Scientist: What stands out on this target, the toxin HicA from Sphingomonadales, is a glutamate on a helix, because several binder residues crowd around it. The binder is an antibody Fv, numbered straight along each chain, heavy (HC) and light (LC).
HicA sequence: MTKIGKLYASVLTNPGGTLNFRDFERLVLAAGFVLMRIRGSHRAYRHAAADRLLVIQPRGKEAKPYQVREFLDMIEEYQLTVED
Starting antibody: VH: QVQLLESGAVLARPGTSVKISCKASGFTLTNYFIHWVKQRPGQGLEWIGGNYARAGVTMYDPKFQGRVTITADTSTSTVFMELSSLRSEDTAVYYCARQLTLRFRYWGQGTLVTVSS VL: DIQMTQSPSSLSASVGDRVTITCKASQDISKWVSWYQQKPEKAPKSLIYYANNLADGVPSRFSGSGSGTDYTLTISSLQPEDFATYYCLQDYKTPFTFGGGTKVEIK

Predicted complex (target, then binder):
Amino acid sequence: MTKIGKLYASVLTNPGGTLNFRDFERLVLAAGFVLMRIRGSHRAYRHAAADRLLVIQPRGKEAKPYQVREFLDMIEEYQLTVED
Amino acid sequence: QVQLLESGAVLARPGTSVKISCKASGFTLTNYFIHWVKQRPGQGLEWIGGNYARAGVTMYDPKFQGRVTITADTSTSTVFMELSSLRSEDTAVYYCARQLTLRFRYWGQGTLVTVSS
Amino acid sequence: DIQMTQSPSSLSASVGDRVTITCKASQDISKWVSWYQQKPEKAPKSLIYYANNLADGVPSRFSGSGSGTDYTLTISSLQPEDFATYYCLQDYKTPFTFGGGTKVEIK
Repeated sequence: MTKIGKLYASVLTNPGGTLNFRDFERLVLAAGFVLMRIRGSHRAYRHAAADRLLVIQPRGKEAKPYQVREFLDMIEEYQLTVED
Repeated sequence: QVQLLESGAVLARPGTSVKISCKASGFTLTNYFIHWVKQRPGQGLEWIGGNYARAGVTMYDPKFQGRVTITADTSTSTVFMELSSLRSEDTAVYYCARQLTLRFRYWGQGTLVTVSS
Repeated sequence: DIQMTQSPSSLSASVGDRVTITCKASQDISKWVSWYQQKPEKAPKSLIYYANNLADGVPSRFSGSGSGTDYTLTISSLQPEDFATYYCLQDYKTPFTFGGGTKVEIK
């Protein structure tokens, strides 16, 4: 299993690269988001410091690039921390 | 208040090494990439490399690979850049910059390194 | 490596003018471009990220646009404090690369 910190660093330095959806969810959880509900393929996540949800879904086995970008934007906006 | 404070200007001779520092305050160093950016006098910006201390990840532009070493000391919240085998074209201001995710939001004041020919 | 070709290298404009600066990437960078302002003897300042997002505290006269390989920074009505050098940066993949810069001078 890839260490979560190294996975995060790879996303930060190559955000245009391919990211497996399970790995994306591991990052979302490591950033302190909590899964609220699943509707079909959509997964809605909440964070205690944030006033909006992060809603993600896979594209096949991959994360959608614009959802990864939205996740990174929420980290920046709410000054979230990714914990190992 | 977020701050990156760089070490003072350096005058060095060709063929020697220089090590400059970037001290972080107002944030936890391990949560961020710290990047180094070179700017020669009157010239543009050039990315050197970066460090993500939480995971021990360091990356370099291949143009600097082998001459640059970027390290972090989390106990003092300080990132270092060491440049070896100095040449006249290494005369520049060296900035450190903090990336949380999408941009280099905070920058140090820059360290002038002068290599006398 | 991704090359960022920025143009023009310099320009002179009057207060109130619309200023357009362009960056062309050597490959598709999917909007992973940011723009920085640098005044003499100062560190760069973040203006725009992810092609069109305005950084906090940046006046609304600044805007970014583009997709694929072609990106633009626009100043809708140039002000005296906008005298500076502007840089694009591709942050799509390492090594990160800056454009060559555009020096904006007030007439």
That glutamate is HicA Glu76. What holds it at the start?

Colleague: HC Arg103 forms a salt bridge with it, HC Thr101 hydrogen-bonds to it, and HC Leu100 packs against it. Elsewhere, HC Tyr52 lies on Gly5, Tyr8 and Ala9 of the toxin, while the LC covers Thr13 to Gly16 and Arg69. Keep in mind that the structures and the changes in binding are a computational model's predictions, not observations.

Scientist: The first step pairs HC Thr101Arg, in CDR-H3, with LC Phe96Leu, in CDR-L3. Thr101 packs on HicA Leu12, Leu72 and Ile75 and hydrogen-bonds to Leu72 and Glu76; Phe96 packs on Thr13. What happens?

Colleague: Together they are predicted to diminish binding greatly, so the starting design remains the current lead. The model finds no pose it trusts, which leaves no new contacts to read. A long, charged arginine may not fit where a small threonine was, but the two substitutions can't be separated.

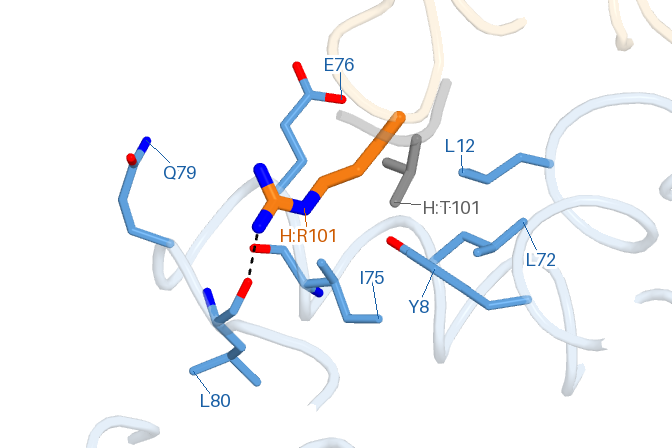
HC Thr101Arg near HicA Leu12, Leu72, Ile75 and Glu76, with the old side chain in gray, the new one in orange and the target's residues in blue. Here and below, any dashes link polar atoms that lie close in one sampled model; the text counts only contacts that most of the models share.

Scientist: Next come HC Met59His, in CDR-H2, and HC Leu102Phe, in CDR-H3. Met59 packs on HicA Thr13, and Leu102 on Leu72 and Asp73. Does the pair help?

Colleague: The predicted effect is negative, and the lead stays put. His59 still packs on Thr13, and Phe102 adds Glu76 to its old contacts. Next door, though, HC Thr101 loses Leu12 and its hydrogen bond to the Leu72 backbone. Perhaps the bulkier phenylalanine disturbs its neighbor, though His59 could share the blame.

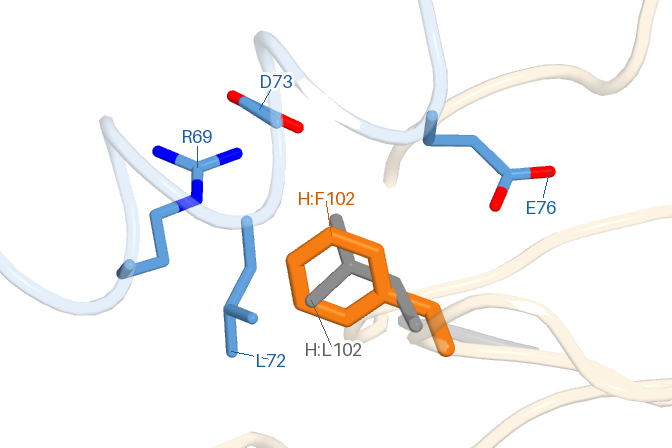
HC Leu102Phe near HicA Leu72, Asp73 and Glu76.

Scientist: In CDR-L1, LC Trp32Tyr stands alone. The tryptophan packs on HicA Pro15 and Arg69. What does tyrosine do there?

Colleague: It is predicted to boost binding by a large margin, and it becomes the current lead. Tyr32 keeps both contacts and adds Leu72. Nearby, LC Ser30 now packs on Arg69 and LC Tyr50 on Asp73. A smaller aromatic ring may let this part of the LC settle closer.

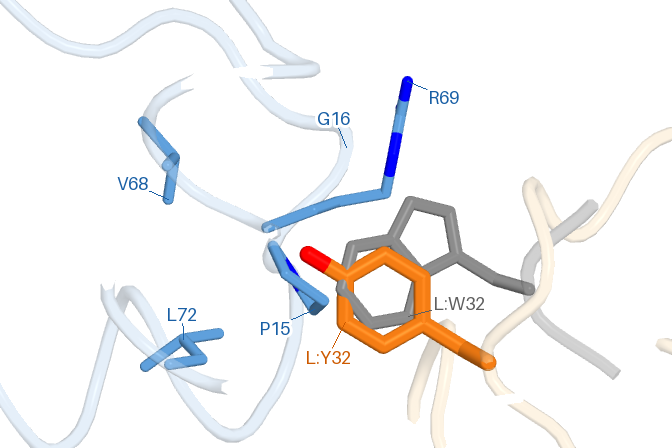
LC Trp32Tyr near HicA Pro15, Arg69 and Leu72.

Scientist: Now back to the glutamate, with HC Arg103Ser in CDR-H3. The arginine packs on HicA Glu76 and forms a salt bridge with it. Can serine stand in?

Colleague: The model expects weaker binding, so Tyr32 still defines the lead. Ser103 does hydrogen-bond to Glu76, but HC Arg105 loses its hydrogen bond to Gln79. The likely reason is charge: serine has none to pair with the glutamate.

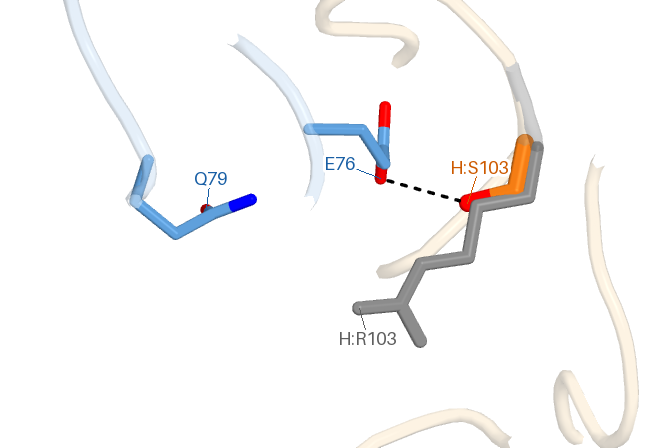
HC Arg103Ser near HicA Glu76 and Gln79.

Scientist: The following step joins HC Tyr52Ile, in CDR-H2, to LC Asp91Tyr, in CDR-L3. In the current lead, Tyr52 packs on HicA Gly5 and Tyr8, while Asp91 only grazes Leu12 and Pro15. What is the verdict?

Colleague: Binding is predicted to diminish greatly, and the pair is dropped. Ile52 packs on Ala9 instead of Gly5 and Tyr8, and HC Phe33 lets go of Ala9. Tyr91 touches as little as the aspartate did. Isoleucine's smaller, non-aromatic side chain probably covers less here, but the step doesn't isolate it.

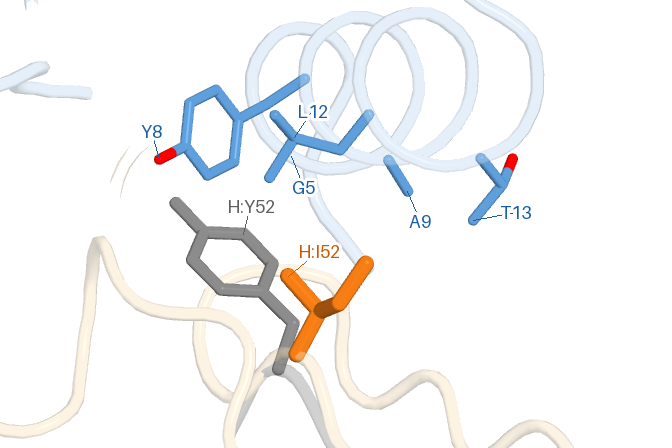
HC Tyr52Ile near HicA Gly5, Tyr8 and Ala9.

Scientist: Then take HC Tyr52Leu by itself, replacing the same contacts with HicA Gly5 and Tyr8. How does it fare?

Colleague: The predicted effect is strongly negative, and this time no partner clouds the reading. The lead is unchanged. The model can't place the complex with confidence, so no new contacts can be described. Leucine lacks both the aromatic ring and the hydroxyl, and at least one of them seems to matter.

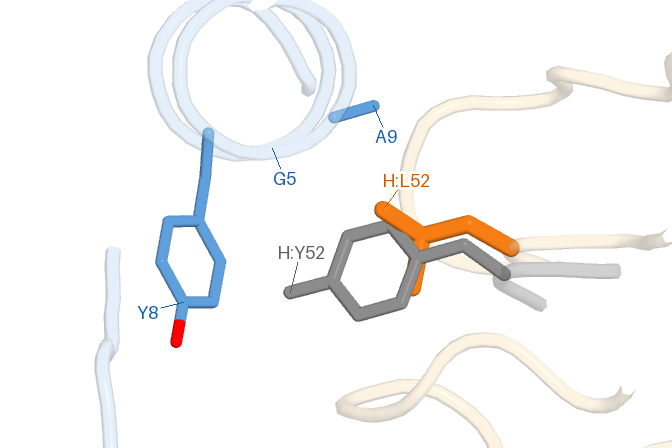
HC Tyr52Leu near HicA Gly5, Tyr8 and Ala9.

Scientist: What about HC Arg54Lys, in CDR-H2, with HC Leu102Arg, in CDR-H3? Arg54 forms salt bridges with HicA Glu83 and Asp84. Leu102 packs on Leu72, Asp73 and Glu76, and its backbone hydrogen-bonds to Glu76.

Colleague: This pair is predicted to diminish binding severely, and the lead holds. Lys54 keeps Glu83, loses Asp84 and hydrogen-bonds to the Val82 backbone. Arg102 gains a salt bridge with Asp73 but no longer packs on Leu72. Trading greasy contact for charge may be a poor bargain there, though the lysine could contribute too.

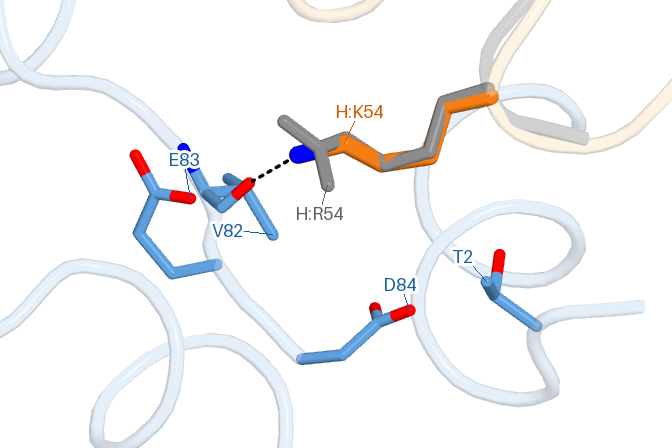
HC Arg54Lys near HicA Val82, Glu83 and Asp84.

Scientist: Another pair: HC Tyr52Phe with LC Tyr32Arg. HC Tyr52 sits on HicA Gly5 and Tyr8, LC Tyr32 on Pro15, Arg69 and Leu72. Does binding change?

Colleague: Much for the worse, by the model's reckoning, so both tyrosines stay. Again there is no trustworthy pose. Arg32 would put a positive charge beside the toxin's own Arg69, a plausible source of repulsion, but the effect of Phe52 can't be told apart from it.

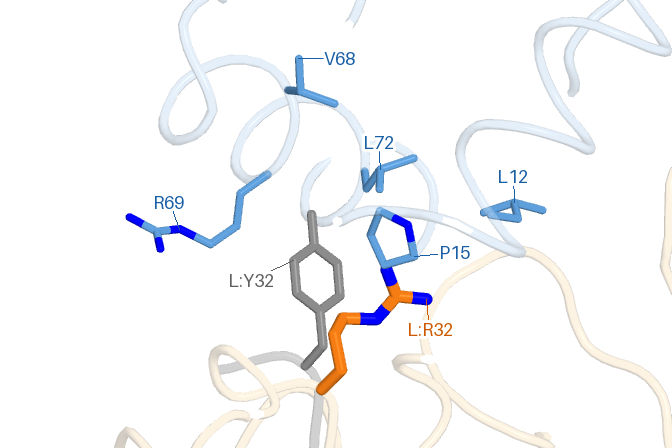
LC Tyr32Arg near HicA Pro15, Arg69 and Leu72.

Scientist: LC Phe96Trp, in CDR-L3, comes alone. The phenylalanine packs on HicA Thr13. What does tryptophan change?

Colleague: It is predicted to boost binding, and it joins Tyr32 in the current lead. Trp96 still packs on Thr13 and also hydrogen-bonds to that residue's backbone. Unlike phenylalanine, tryptophan can pack and hydrogen-bond with one side chain, which probably suits this spot. HC Gln99 also gains a hydrogen bond to the Leu12 backbone.

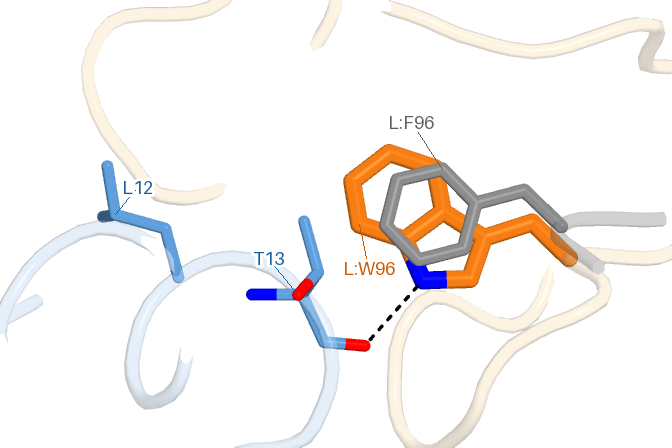
LC Phe96Trp near HicA Leu12 and Thr13.

Scientist: HC Leu100Gly, in CDR-H3, strips away a side chain that packs on HicA Ile75, Glu76 and Gln79. Is it missed?

Colleague: Apparently so: the predicted effect is negative, and Leu100 stays in the lead. Gly100 merely skims Tyr8, Leu12 and Glu76. HC Arg105 picks up a salt bridge with Glu76, yet that doesn't seem to make up for the lost nonpolar packing.

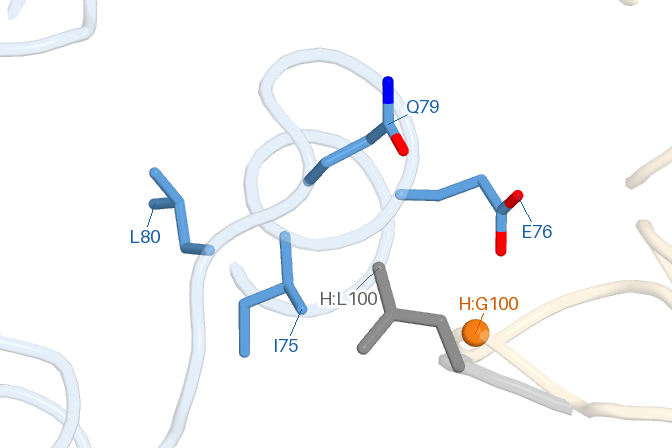
HC Leu100Gly near HicA Ile75, Glu76 and Gln79.

Scientist: And the opposite direction, HC Leu100Phe, against those same three contacts?

Colleague: Binding is predicted to diminish greatly, a larger drop than with glycine. The lead keeps its leucine. Phe100 packs only on Glu76, and around it HC Leu102 loses Asp73 and its backbone hydrogen bond to Glu76. The ring is probably too bulky for this crowded stretch.

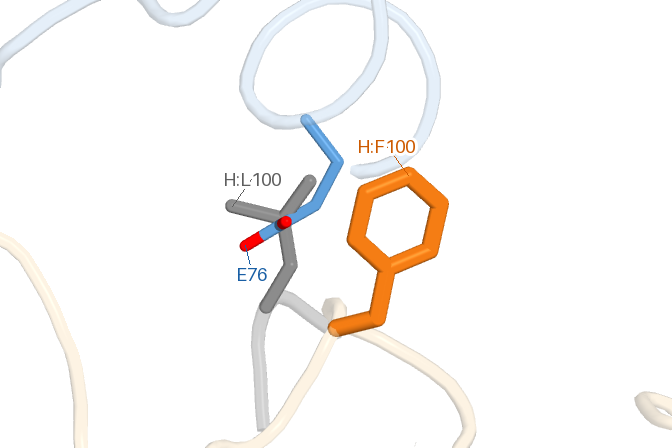
HC Leu100Phe near HicA Glu76, with the old binder laid onto the new pose.

Scientist: The next step combines HC Asn31Phe, in CDR-H1, with LC Tyr92Gln, in CDR-L3. Asn31 packs on HicA Thr81 and Tyr92 on Gly16. What follows?

Colleague: The model predicts a loss of binding, and neither substitution is kept. Phe31 shifts from Thr81 to Glu83, while Gln92 has only faint contact with Thr13 to Gly16. Glutamine has no aromatic ring to lay on the glycine, which may be part of it, but the two changes remain entangled.

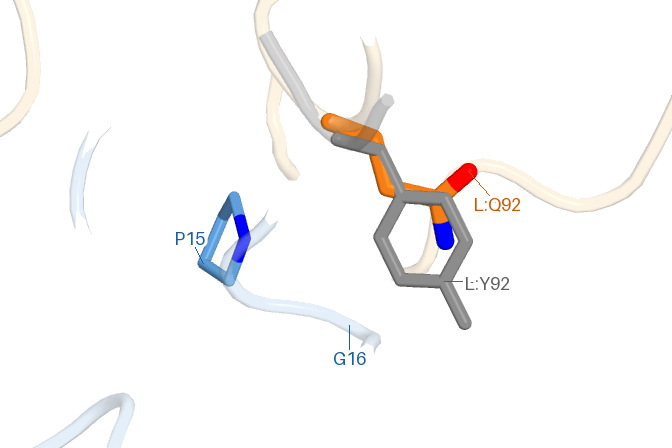
LC Tyr92Gln near HicA Pro15 and Gly16.

Scientist: Two CDR-H3 positions return together, as HC Leu100Gly and HC Leu102Arg. Leu100 packs on HicA Ile75, Glu76 and Gln79. Leu102 packs on Leu72 and Asp73, with a backbone hydrogen bond to Glu76. Do they do better as a pair?

Colleague: No, the predicted effect is negative and the lead survives. Both new residues just brush Glu76. LC Tyr32 gains a hydrogen bond to Arg69, but HC Thr101 loses Leu12. Losing two nonpolar side chains at once likely weakens the grip on the helix.

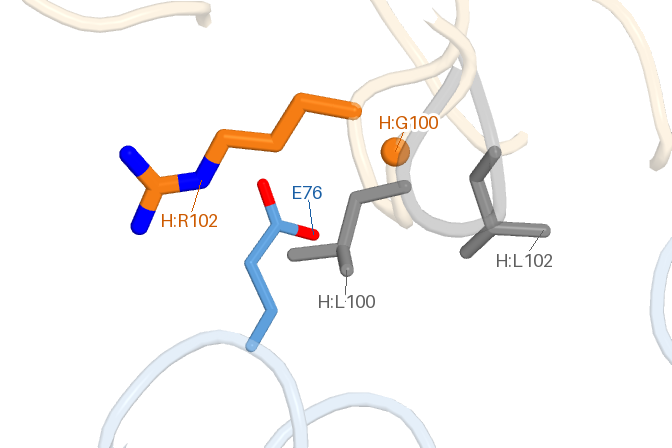
HC Leu100Gly and HC Leu102Arg near HicA Glu76, with the old binder laid onto the new pose.

Scientist: Now HC Asn31Asp in CDR-H1 and LC Asp91Lys in CDR-L3. Asn31 packs on HicA Thr81, and Asp91 is at the edge of Leu12, Thr13 and Pro15. Which way does this go?

Colleague: The pair is predicted to boost binding, and it is carried into the current lead. The contacts don't explain why. Asp31 still packs on Thr81 but sits near Glu83, a like charge that should be unhelpful, and Lys91 hardly meets Thr13 and Pro15. Credit can't be divided between them.

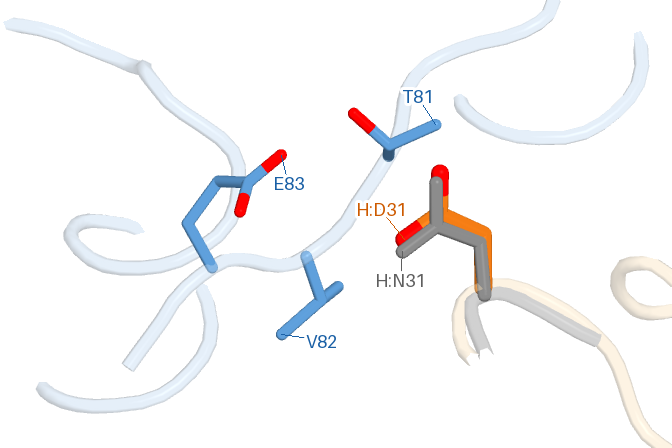
HC Asn31Asp near HicA Thr81, Val82 and Glu83.

Scientist: In CDR-L1, LC Ser30Asn comes with LC Tyr32Phe. Ser30 just reaches HicA Arg69, while Tyr32 packs on Pro15, Arg69 and Leu72. Is the hydroxyl on Tyr32 needed?

Colleague: Perhaps. The pair is predicted to diminish binding, so the lead is unchanged. Asn30 now packs on Arg69, but Phe32 drops Leu72 and LC Tyr50 drops Asp73. Phenylalanine's missing hydroxyl may be the cause, though Asn30 can't be ruled out.

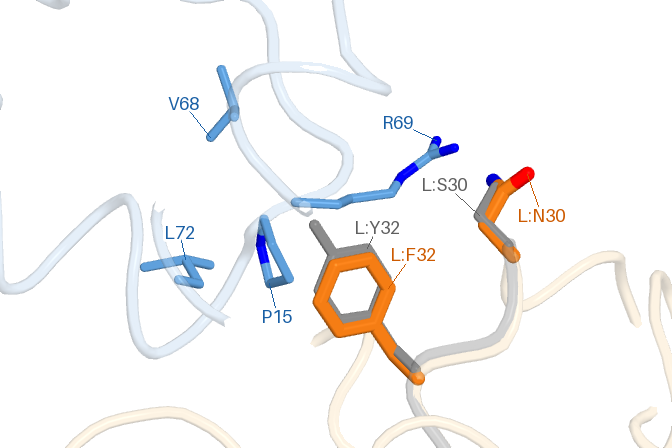
LC Ser30Asn and LC Tyr32Phe near HicA Pro15, Arg69 and Leu72.

Scientist: Which design stands at the end?

Colleague: The one carrying HC Asn31Asp, LC Trp32Tyr, LC Asp91Lys and LC Phe96Trp, predicted to bind far better than the start.
Final antibody: VH: QVQLLESGAVLARPGTSVKISCKASGFTLTDYFIHWVKQRPGQGLEWIGGNYARAGVTMYDPKFQGRVTITADTSTSTVFMELSSLRSEDTAVYYCARQLTLRFRYWGQGTLVTVSS VL: DIQMTQSPSSLSASVGDRVTITCKASQDISKYVSWYQQKPEKAPKSLIYYANNLADGVPSRFSGSGSGTDYTLTISSLQPEDFATYYCLQKYKTPWTFGGGTKVEIK

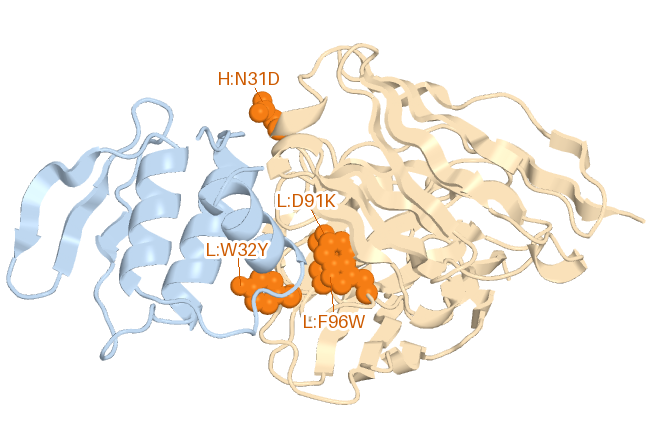
The whole final complex, with HicA in pale blue, the binder in pale orange and the side chains that differ from the start as orange spheres.

Scientist: So what does this toxin want from a binder?

Colleague: The predictions favor a positive charge at HC 103 to pair with Glu76, and a mid-sized nonpolar side chain at HC 100, since both glycine and phenylalanine do worse. At HC 52 they favor tyrosine over Gly5 and Tyr8: leucine fails alone, isoleucine and phenylalanine only in company. On the LC, tyrosine at 32 beats tryptophan beside Pro15, Arg69 and Leu72, and tryptophan at 96 beats phenylalanine on Thr13.

Scientist: And what is best avoided?

Colleague: Bulk or lost packing at HC 100, and loss of charge at HC 103. More tentatively, keep HC Thr101 and HC Leu102, because every replacement there does worse, but always alongside another substitution. Asp31 with Lys91 is worth keeping as a pair, with its reason left open. Whether any of these antibodies really binds HicA is still unknown.